The target is a DUF86 domain-containing protein from Chloroflexota.

Target sequence: MKSTTKLLHDMLNAIEAIEIYALLSYDVFLADEKTQDAIMYNLIILGEAANQISDDFQTKYPEIPWSSIIGTRNIIIHGYDQVKLQIVWDIIEKNLKLLKVDLFKIIHSND

Starting antibody Fv, numbered sequentially along each chain: VH: QVQLVQSGAEVKKPGASVKVSCKASGYTITDFDIHWVRQAPGQGLEWMGYINPKKGTTKYNEKFKGKATMTSDTSASTAYMELSSLRSDDTAVYYCARAGNIIRALAYWGQGTTVTVSS VL: DIVMTQSPSTLSASVGDRVTITCKASQSVSYRVAWYQQKPGKAPKLLISDAANLESGVPSRFSGSGSGTEFTLTISSLQPDDFATYFCQQLFGYPSTFGQGTKLEIK

Predicted complex (target, then binder):
């Protein structure tokens, strides 16, 4: 059983890995199945770590989209072979940067 | 395509109850919370609460505790909201909604169910 | 509860105008504000999440900005399809709360 601090760092590490893989353009992303798989794997890790965080802790930080983070993992798992790459790219471009900032704030406020 | 389809309009007398359904398709209903939002005639939007269909857990806006009961049937891919002891000021359109990916904002909405309470 | 106050309540404008709608929160909500468009008889449509993130399929003439307590929705060149009611919503805390709405009418 991982501590909440460890799970929060797992979430951050997954986001940081995705950011490294996504330094390239959308066109490069579309052409590179290894990068696509690496990003999807880290989105699954992000959601798995969020899913292991207790309900009590999630309630303390309702601004974090816990349910939709976990739900996004489930969508990728359920439709891995047909996941729309535009959806994955939209997540990378729009959603992960702010989530990372919020996770940093939470970690520093609890430690 | 993610789609939420709600049950049809209802006309009820004061004191009755009503159960509104919200059928999810295009994803597995247990993957996301289902939110309920109320809009009284000519009024703005009020968040009523959500259900987590996987766990069966709920969170209610305090204004609607005792009035609304949120449930789900995962085998039917359907969420429900029951309103009890109906009064004329319960007349409204009731929406179900789901958040987008990795956001809290409500990206997917049902078409709404009009509940009219009149004597 | 966190109160979201929209201004103006009603806005009259012409096609091609630049319009701005403001939403003020009674306490800081960080970036956790969404904007919705609603037409009569229809469900709300998400335009903007997290203050500034444009939803897929929403025209680029829509933009959002702000953090903390003050947020804006801007339409850079108003089109006929944009005459509707607009709502902000805070998604920082529970209960989640909406502004009272801004009705955008044709002049």
């Amino acid at each position: 059983m991982k501590s909440t601090t460890k799970l929060l760092h797992d979430m951050l590490n997954a986001i940081e890995a995705i950011e490294i893989y996504a330094l390239l353009s959308y066109d490069v992303f579309l052409a590179d199945e290894k990068t696509q798989d690496a990003i999807m794997y880290n989105l699954i890790i992000l959601g798995e770590a969020a899913n292991q965080i207790s309900d009590d802790f999630q309630t303390k930080y309702p601004e974090i989209p816990w349910s939709s983070i976990i739900g996004t993992r489930n969508i990728i798992i359920h439709g891995y072979d047909q996941v729309k790459l535009q959806i994955v790219w939209d997540i990378i471009e729009k959603n992960l940067k702010l989530l990372k900032v919020d996770l940093f704030k939470i970690i520093h406020s609890n430690d | 395509q993610v789609q939420l389809v709600q049950s049809g309009a209802e006309v009820k007398k004061p004191g009755a109850s009503v159960k509104v359904s919200c059928k999810a398709s295009g994803y597995t209903i247990t993957d996301f919370d289902i939110h309920w939002v109320r809009q009284a005639p000519g009024q703005g939007l009020e968040w009523m609460g959500y259900i987590n269909p996987k766990k069966g857990t709920t969170k209610y806006n305090e204004k609607f505790k005792g009035k609304a009961t949120m449930t789900s049937d995962t085998s039917a891919s359907t969420a429900y909201m029951e309103l009890s002891s109906l009064r004329s000021d319960d007349t409204a359109v009731y929406y179900c909604a789901r958040a987008g990916n990795i956001i809290r904002a409500l990206a997917y909405w049902g078409q709404g169910t009009t509940v009219t309470v009149s004597s | 509860d966190i109160v979201m106050t929209q201004s103006p309540s009603t806005l009259s404008a012409s096609v091609g105008d630049r319009v701005t709608i403001t939403c003020k929160a009674s306490q800081s909500v960080s970036y956790r504000v969404a904007w919705y468009q609603q037409k009569p008889g229809k469900a709300p449509k998400l335009l903007i999440s997290d203050a500034a993130n444009l939803e897929s399929g929403v025209p680029s003439r829509f933009s959002g900005s702000g953090s903390g307590t003050e947020f804006t929705l801007t339409i850079s060149s108003l089109q006929p399809d944009d005459f509707a009611t607009y709502f902000c919503q805070q998604l920082f805390g529970y209960p989640s709360t909406f502004g009272q709405g801004t009705k955008l009418e044709i002049k």

Nothing here is measured in an experiment; both the structures and the binding effects are computational predictions.

Problem: The first trial is VL N53->H, in CDR-L2. Which prediction fits: stronger binder, weaker binder, or no change?

Solution: A weaker predicted binder, so the starting antibody remains the working design. Asparagine lies against target K94 and hydrogen-bonds to its backbone. Histidine keeps the packing but loses the bond, which probably accounts for the drop.

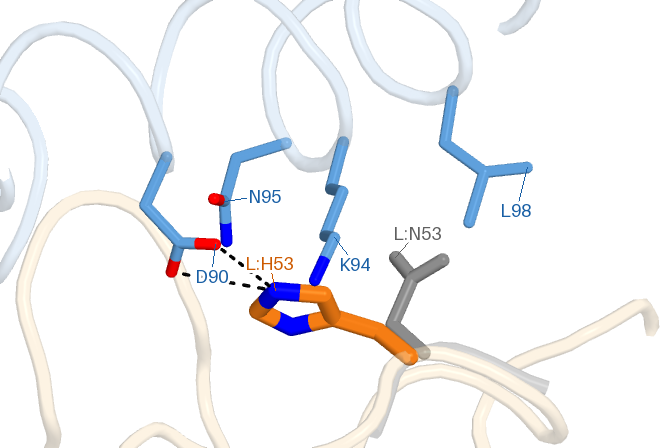
VL N53->H near target D90, K94, N95 and L98, with the old side chain gray, the new one orange and target residues blue. In every panel, a dashed line is a polar contact in that particular model; the text follows the consensus of the predictions, so the two can differ.

Problem: Up, down, or flat: predicted binding after VL F92->Y, in CDR-L3?

Solution: Flat, and phenylalanine stays. Both rings rest against target E63. The variant adds a backbone-to-backbone hydrogen bond there, which does not use the new hydroxyl and brings no clear benefit.

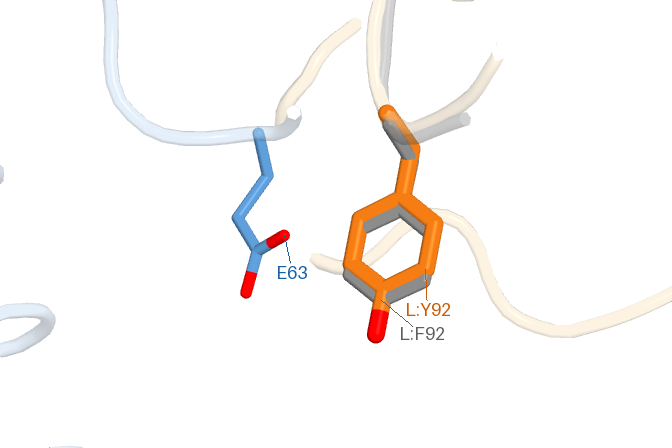
VL F92->Y beside target E63.

Problem: VH G100->Y, in CDR-H3, would impair recognition of the target. True?

Solution: True, recognition is predicted to suffer badly, and the swap is dropped. Glycine only grazes target S68, and with tyrosine the complex cannot be modelled reliably. The loop may need glycine's small size or backbone freedom, but there are no dependable contacts to confirm it.

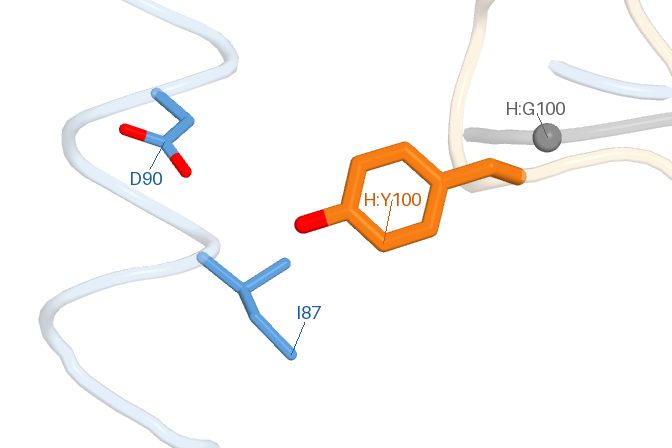
VH G100->Y with target I87 and D90.

Problem: Does VL Y94->G, in CDR-L3, do anything to binding at all?

Solution: Yes, it weakens predicted binding, so tyrosine stays. Removing the ring ends its packing against target P62. Although VL S56 gains a hydrogen bond to target K94, VH N101, I102 and R104 lose contacts with target T72, S68 and P62, respectively. The ring may therefore also help seat CDR-H3.

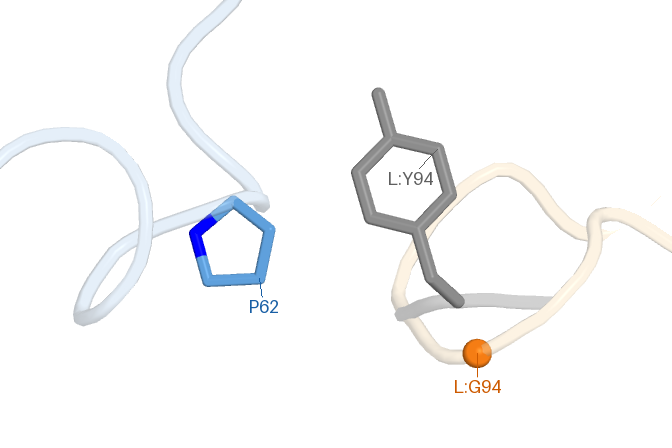
VL Y94->G beside target P62.

Problem: Is VH D33->S, in CDR-H1, a stronger binder, a weaker binder, or no different?

Solution: A weaker binder in the prediction, and it is set aside. Both residues hydrogen-bond to target S67 through backbone and side chain, so the contacts do not explain the loss.

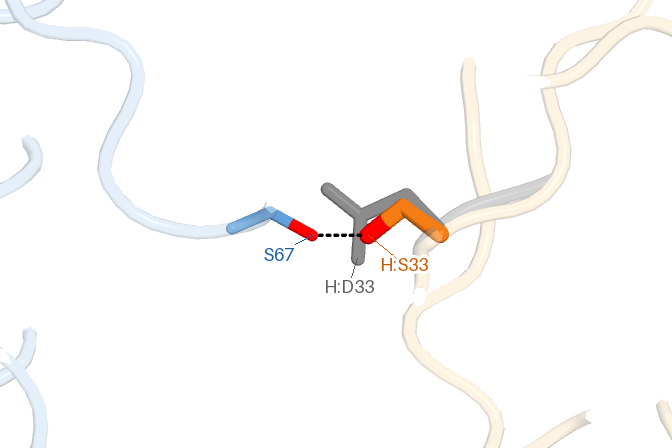
VH D33->S beside target S67.

Problem: Does binding go up, go down, or stay flat after VH T28->N, in CDR-H1?

Solution: Computed binding stays flat, and the working design is unchanged. Threonine just brushes target H78, while asparagine makes no lasting contact. So light a touch seems to matter little.

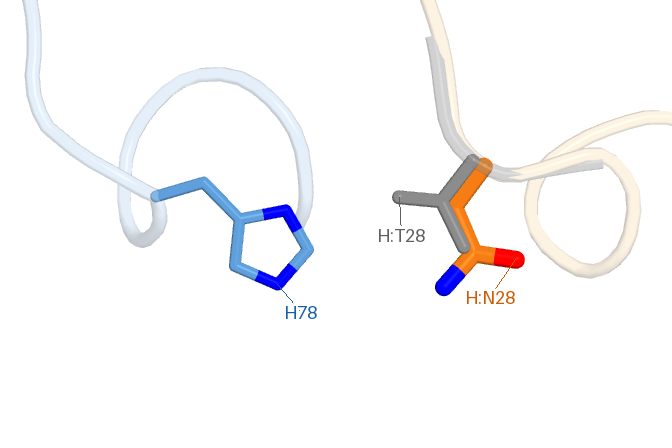
VH T28->N near target H78.

Problem: Is it true that VL S30->Y, in CDR-L1, would impair recognition?

Solution: True, predicted recognition is much poorer, and serine is retained. Serine has no regular partner on the target, and tyrosine only skims target D102. Elsewhere, VH I103 gains packing with target N95, while VH R104 loses it with target P62. The bulky ring may disturb the fit while adding little of its own.

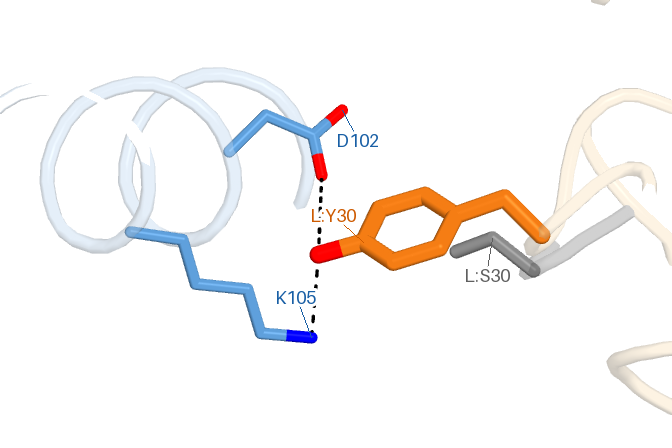
VL S30->Y near target D102 and K105.

Problem: Does VL S56->N, in CDR-L2, affect binding at all?

Solution: Not really; it is predicted to be neutral and is not kept. Serine's hydrogen bond to target D90 gives way to glancing contacts with target D90 and K94. That bond appears dispensable, perhaps because water can satisfy the same groups.

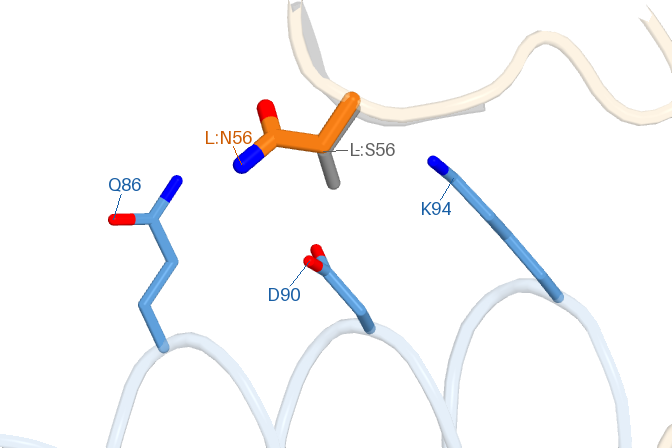
VL S56->N near target Q86, D90 and K94.

Problem: Where does VL D50->Y, in CDR-L2, belong: stronger binder, weaker binder, or no change?

Solution: A far weaker predicted binder, so aspartate stays. Either side chain lies against target L98. CDR-H3 gains contacts with target N95 and L96, but VH R104 stops packing against target P62. The larger ring may shift the antibody unfavorably, though the contacts hardly account for so large a loss.

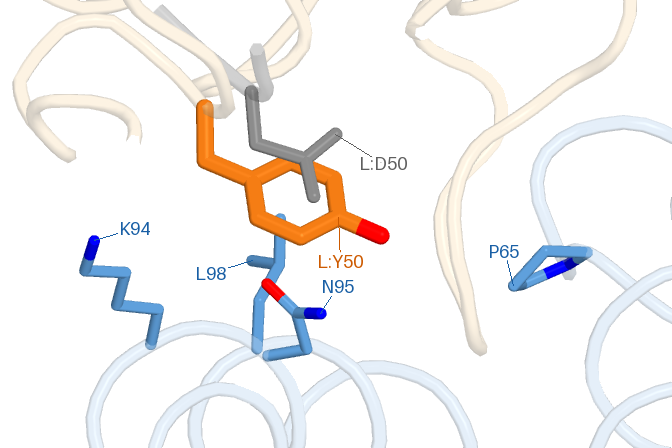
VL D50->Y with target P65, K94, N95 and L98.

Problem: Up, down, or flat: binding after VL R32->Y, in CDR-L1?

Solution: Up, by the prediction, and the swap enters the working design. Arginine packs against target E63, hydrogen-bonds to its backbone and forms a salt bridge with target D102. Tyrosine instead lies across target E63, L98 and D102 and hydrogen-bonds to D102. VH I102 and I103 also gain packing with target L96 and N95, respectively. A ring with a polar tip seems to suit this partly greasy, partly acidic patch better than a flexible, charged chain.

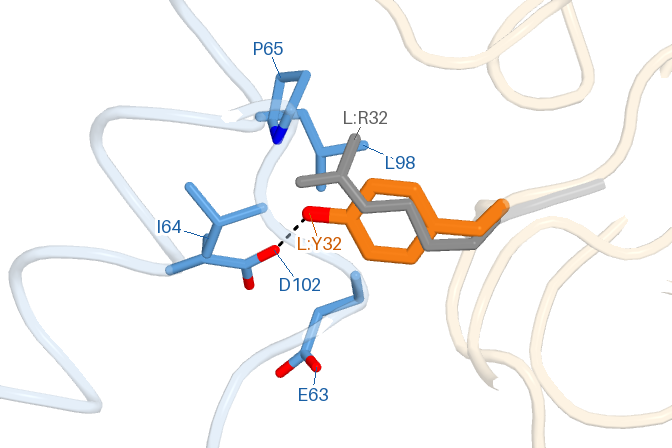
VL R32->Y among target E63, I64, P65, L98 and D102.

Problem: VH I102->V, in CDR-H3, would impair recognition of the target. True?

Solution: True, modelled recognition falls sharply, and isoleucine stays. Valine preserves the backbone hydrogen bond to target S68 and the packing with target I69, T72 and N95, but touches target I91 in place of L96. Isoleucine has those same packing partners in the starting antibody, so the exchange alone explains little. Being one carbon smaller, valine probably fills this largely hydrophobic space less completely.

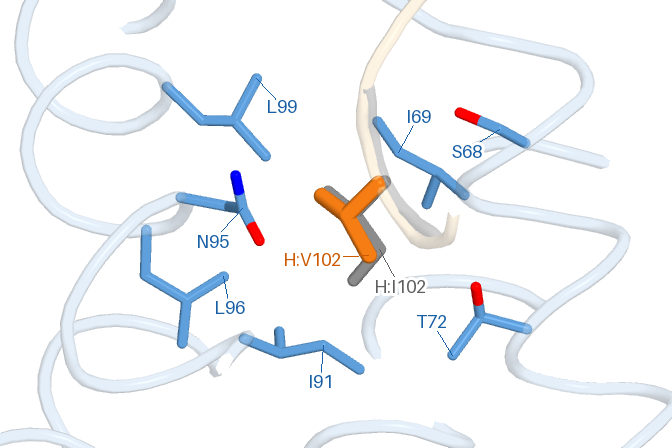
VH I102->V among target S68, I69, T72, I91, N95, L96 and L99.

Problem: With VL Y32 now in place, does VL N53->H do anything to binding?

Solution: Yes, it greatly weakens predicted binding and is rejected again. Histidine still packs against target K94 without asparagine's hydrogen bond to the backbone. VL Y32 also loses touch with target L98, while VH N101 gains a backbone bond to target N95. The same missing bond in both trials suggests that it matters.

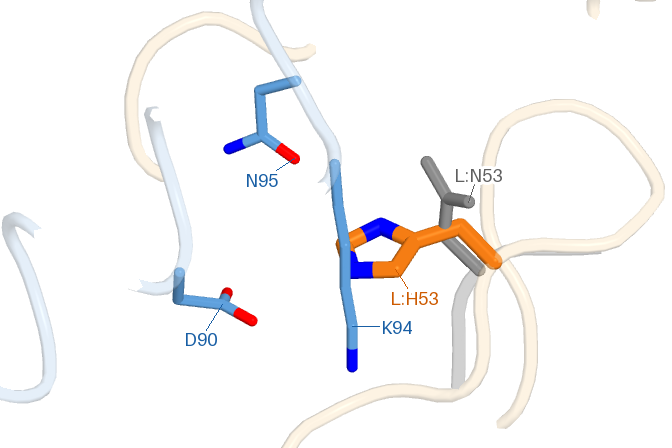
VL N53->H near target D90, K94 and N95.

Problem: Stronger binder, weaker binder, or no change: which describes VH T30->K, in CDR-H1?

Solution: No change is predicted, and threonine remains. Neither side chain engages the target consistently, so the added charge has no evident partner. A backbone hydrogen bond appears between VH I102 and target T72, without clear benefit.

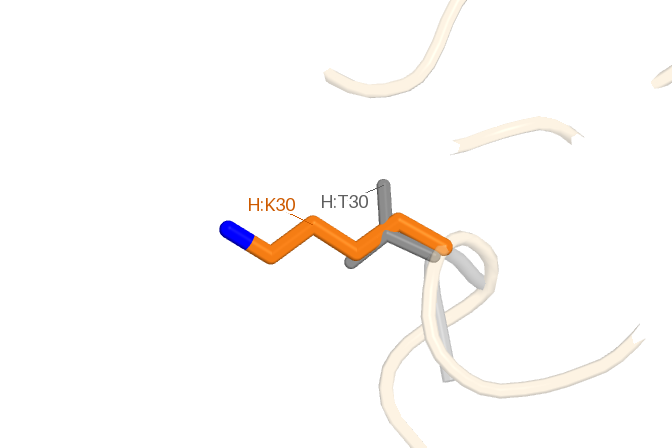
VH T30->K, with no target residue close enough to be drawn.

Problem: Is binding up, down, or flat after VL S30->R, in CDR-L1?

Solution: Far down in the prediction, so the swap is discarded. Unlike serine, arginine reaches target D102 to form a salt bridge, but it also approaches the positive target K105. VL Y31 gains a hydrogen bond to target D102, while VL Y32 loses its packing with target L98 and D102. Repulsion may contribute, but uncharged tyrosine also does badly here, making bulk the likelier shared cause.

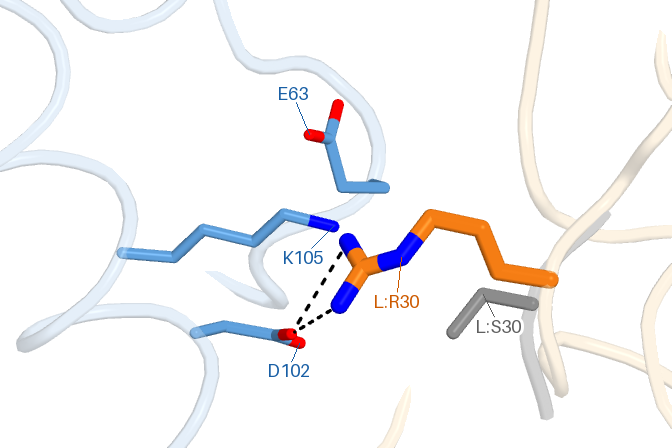
VL S30->R near target E63, D102 and K105.

Problem: Is it true that VH D33->P, in CDR-H1, would impair recognition?

Solution: True, a severe loss is predicted, and aspartate is retained. Aspartate holds target S67 through backbone and side-chain hydrogen bonds, whereas the proline variant yields no trustworthy placement. Proline lacks both a backbone NH and a polar side chain, and its ring may distort the loop.

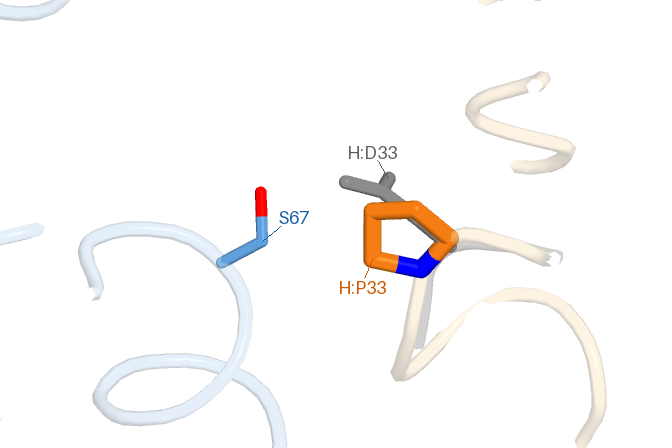
VH D33->P with target S67.

Problem: Does VH N101->Y, in CDR-H3, make any difference to binding?

Solution: Yes, it strengthens predicted binding and joins VL Y32 in the working design. Asparagine hydrogen-bonds to target T72 and rests against target T72 and I91. Tyrosine gives up the bond, keeps the packing and extends it to target I87. VH D31 and I102 also gain packing with target I75 and I91, respectively. Covering these isoleucines apparently outweighs the lost polar contact.

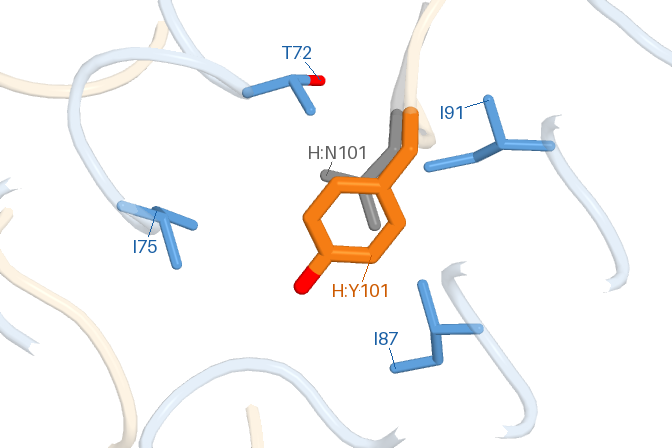
VH N101->Y among target T72, I75, I87 and I91.

Problem: Which bin takes VH I103->T, in CDR-H3: stronger binder, weaker binder, or no change?

Solution: A stronger predicted binder, and the swap is kept. Threonine preserves the backbone hydrogen bond to target S68 but gives up isoleucine's packing against target N95, which now hydrogen-bonds to the backbone of VH Y101. The smaller, more polar side chain may leave that asparagine room to meet the loop.

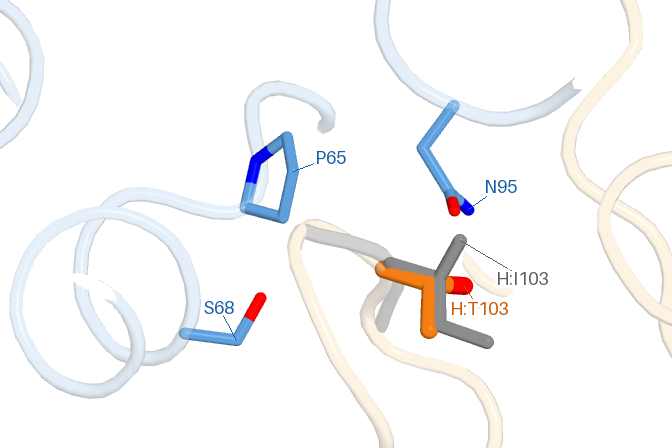
VH I103->T near target P65, S68 and N95.

The best design overall is VL R32->Y + VH N101->Y + VH I103->T. It is predicted to bind far better than the starting antibody, and its interface is modelled with confidence.

Final sequence: VH: QVQLVQSGAEVKKPGASVKVSCKASGYTITDFDIHWVRQAPGQGLEWMGYINPKKGTTKYNEKFKGKATMTSDTSASTAYMELSSLRSDDTAVYYCARAGYITRALAYWGQGTTVTVSS VL: DIVMTQSPSTLSASVGDRVTITCKASQSVSYYVAWYQQKPGKAPKLLISDAANLESGVPSRFSGSGSGTEFTLTISSLQPDDFATYFCQQLFGYPSTFGQGTKLEIK

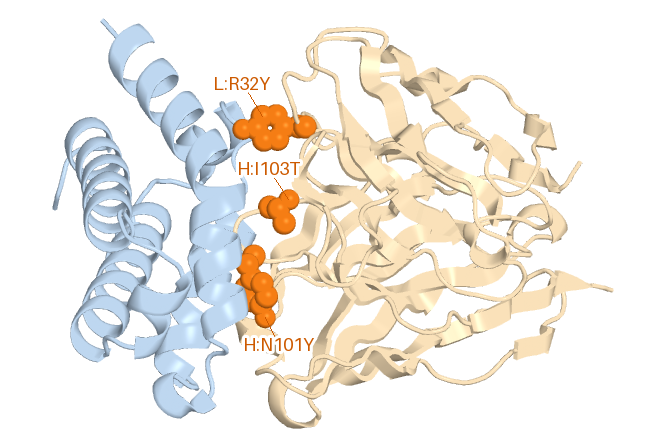
The whole final complex, with the target pale blue, the binder pale orange and the side chains that differ from the start as orange spheres.

What does this target want from a binder? The predictions favor a CDR-H3 fitted closely against its helices. That means glycine at VH 100, an aromatic ring at VH 101 to cover target I87 and I91, and the full length of isoleucine at VH 102 against target I69, T72, I91 and N95. At VH 103, threonine is preferred to isoleucine, with the backbone holding target S68.

Around that loop, they favor tyrosine at VL 32 against target E63 and D102, and a ring at VL 94 against target P62. The preferred polar partners are VL N53 for the backbone of target K94 and VH D33 for target S67. VH 28, VH 30, VL 56 and VL 92 tolerate the swaps tried but gain nothing from them.

The predictions argue against bulky side chains at VH 100, VL 30 and VL 50, against shrinking VH I102 or VL Y94, and against histidine at VL 53 or serine or proline at VH 33. They also suggest that close fit counts for more than charge pairing near target D102: one trial gives up a salt bridge there and improves, while another adds one and fares far worse.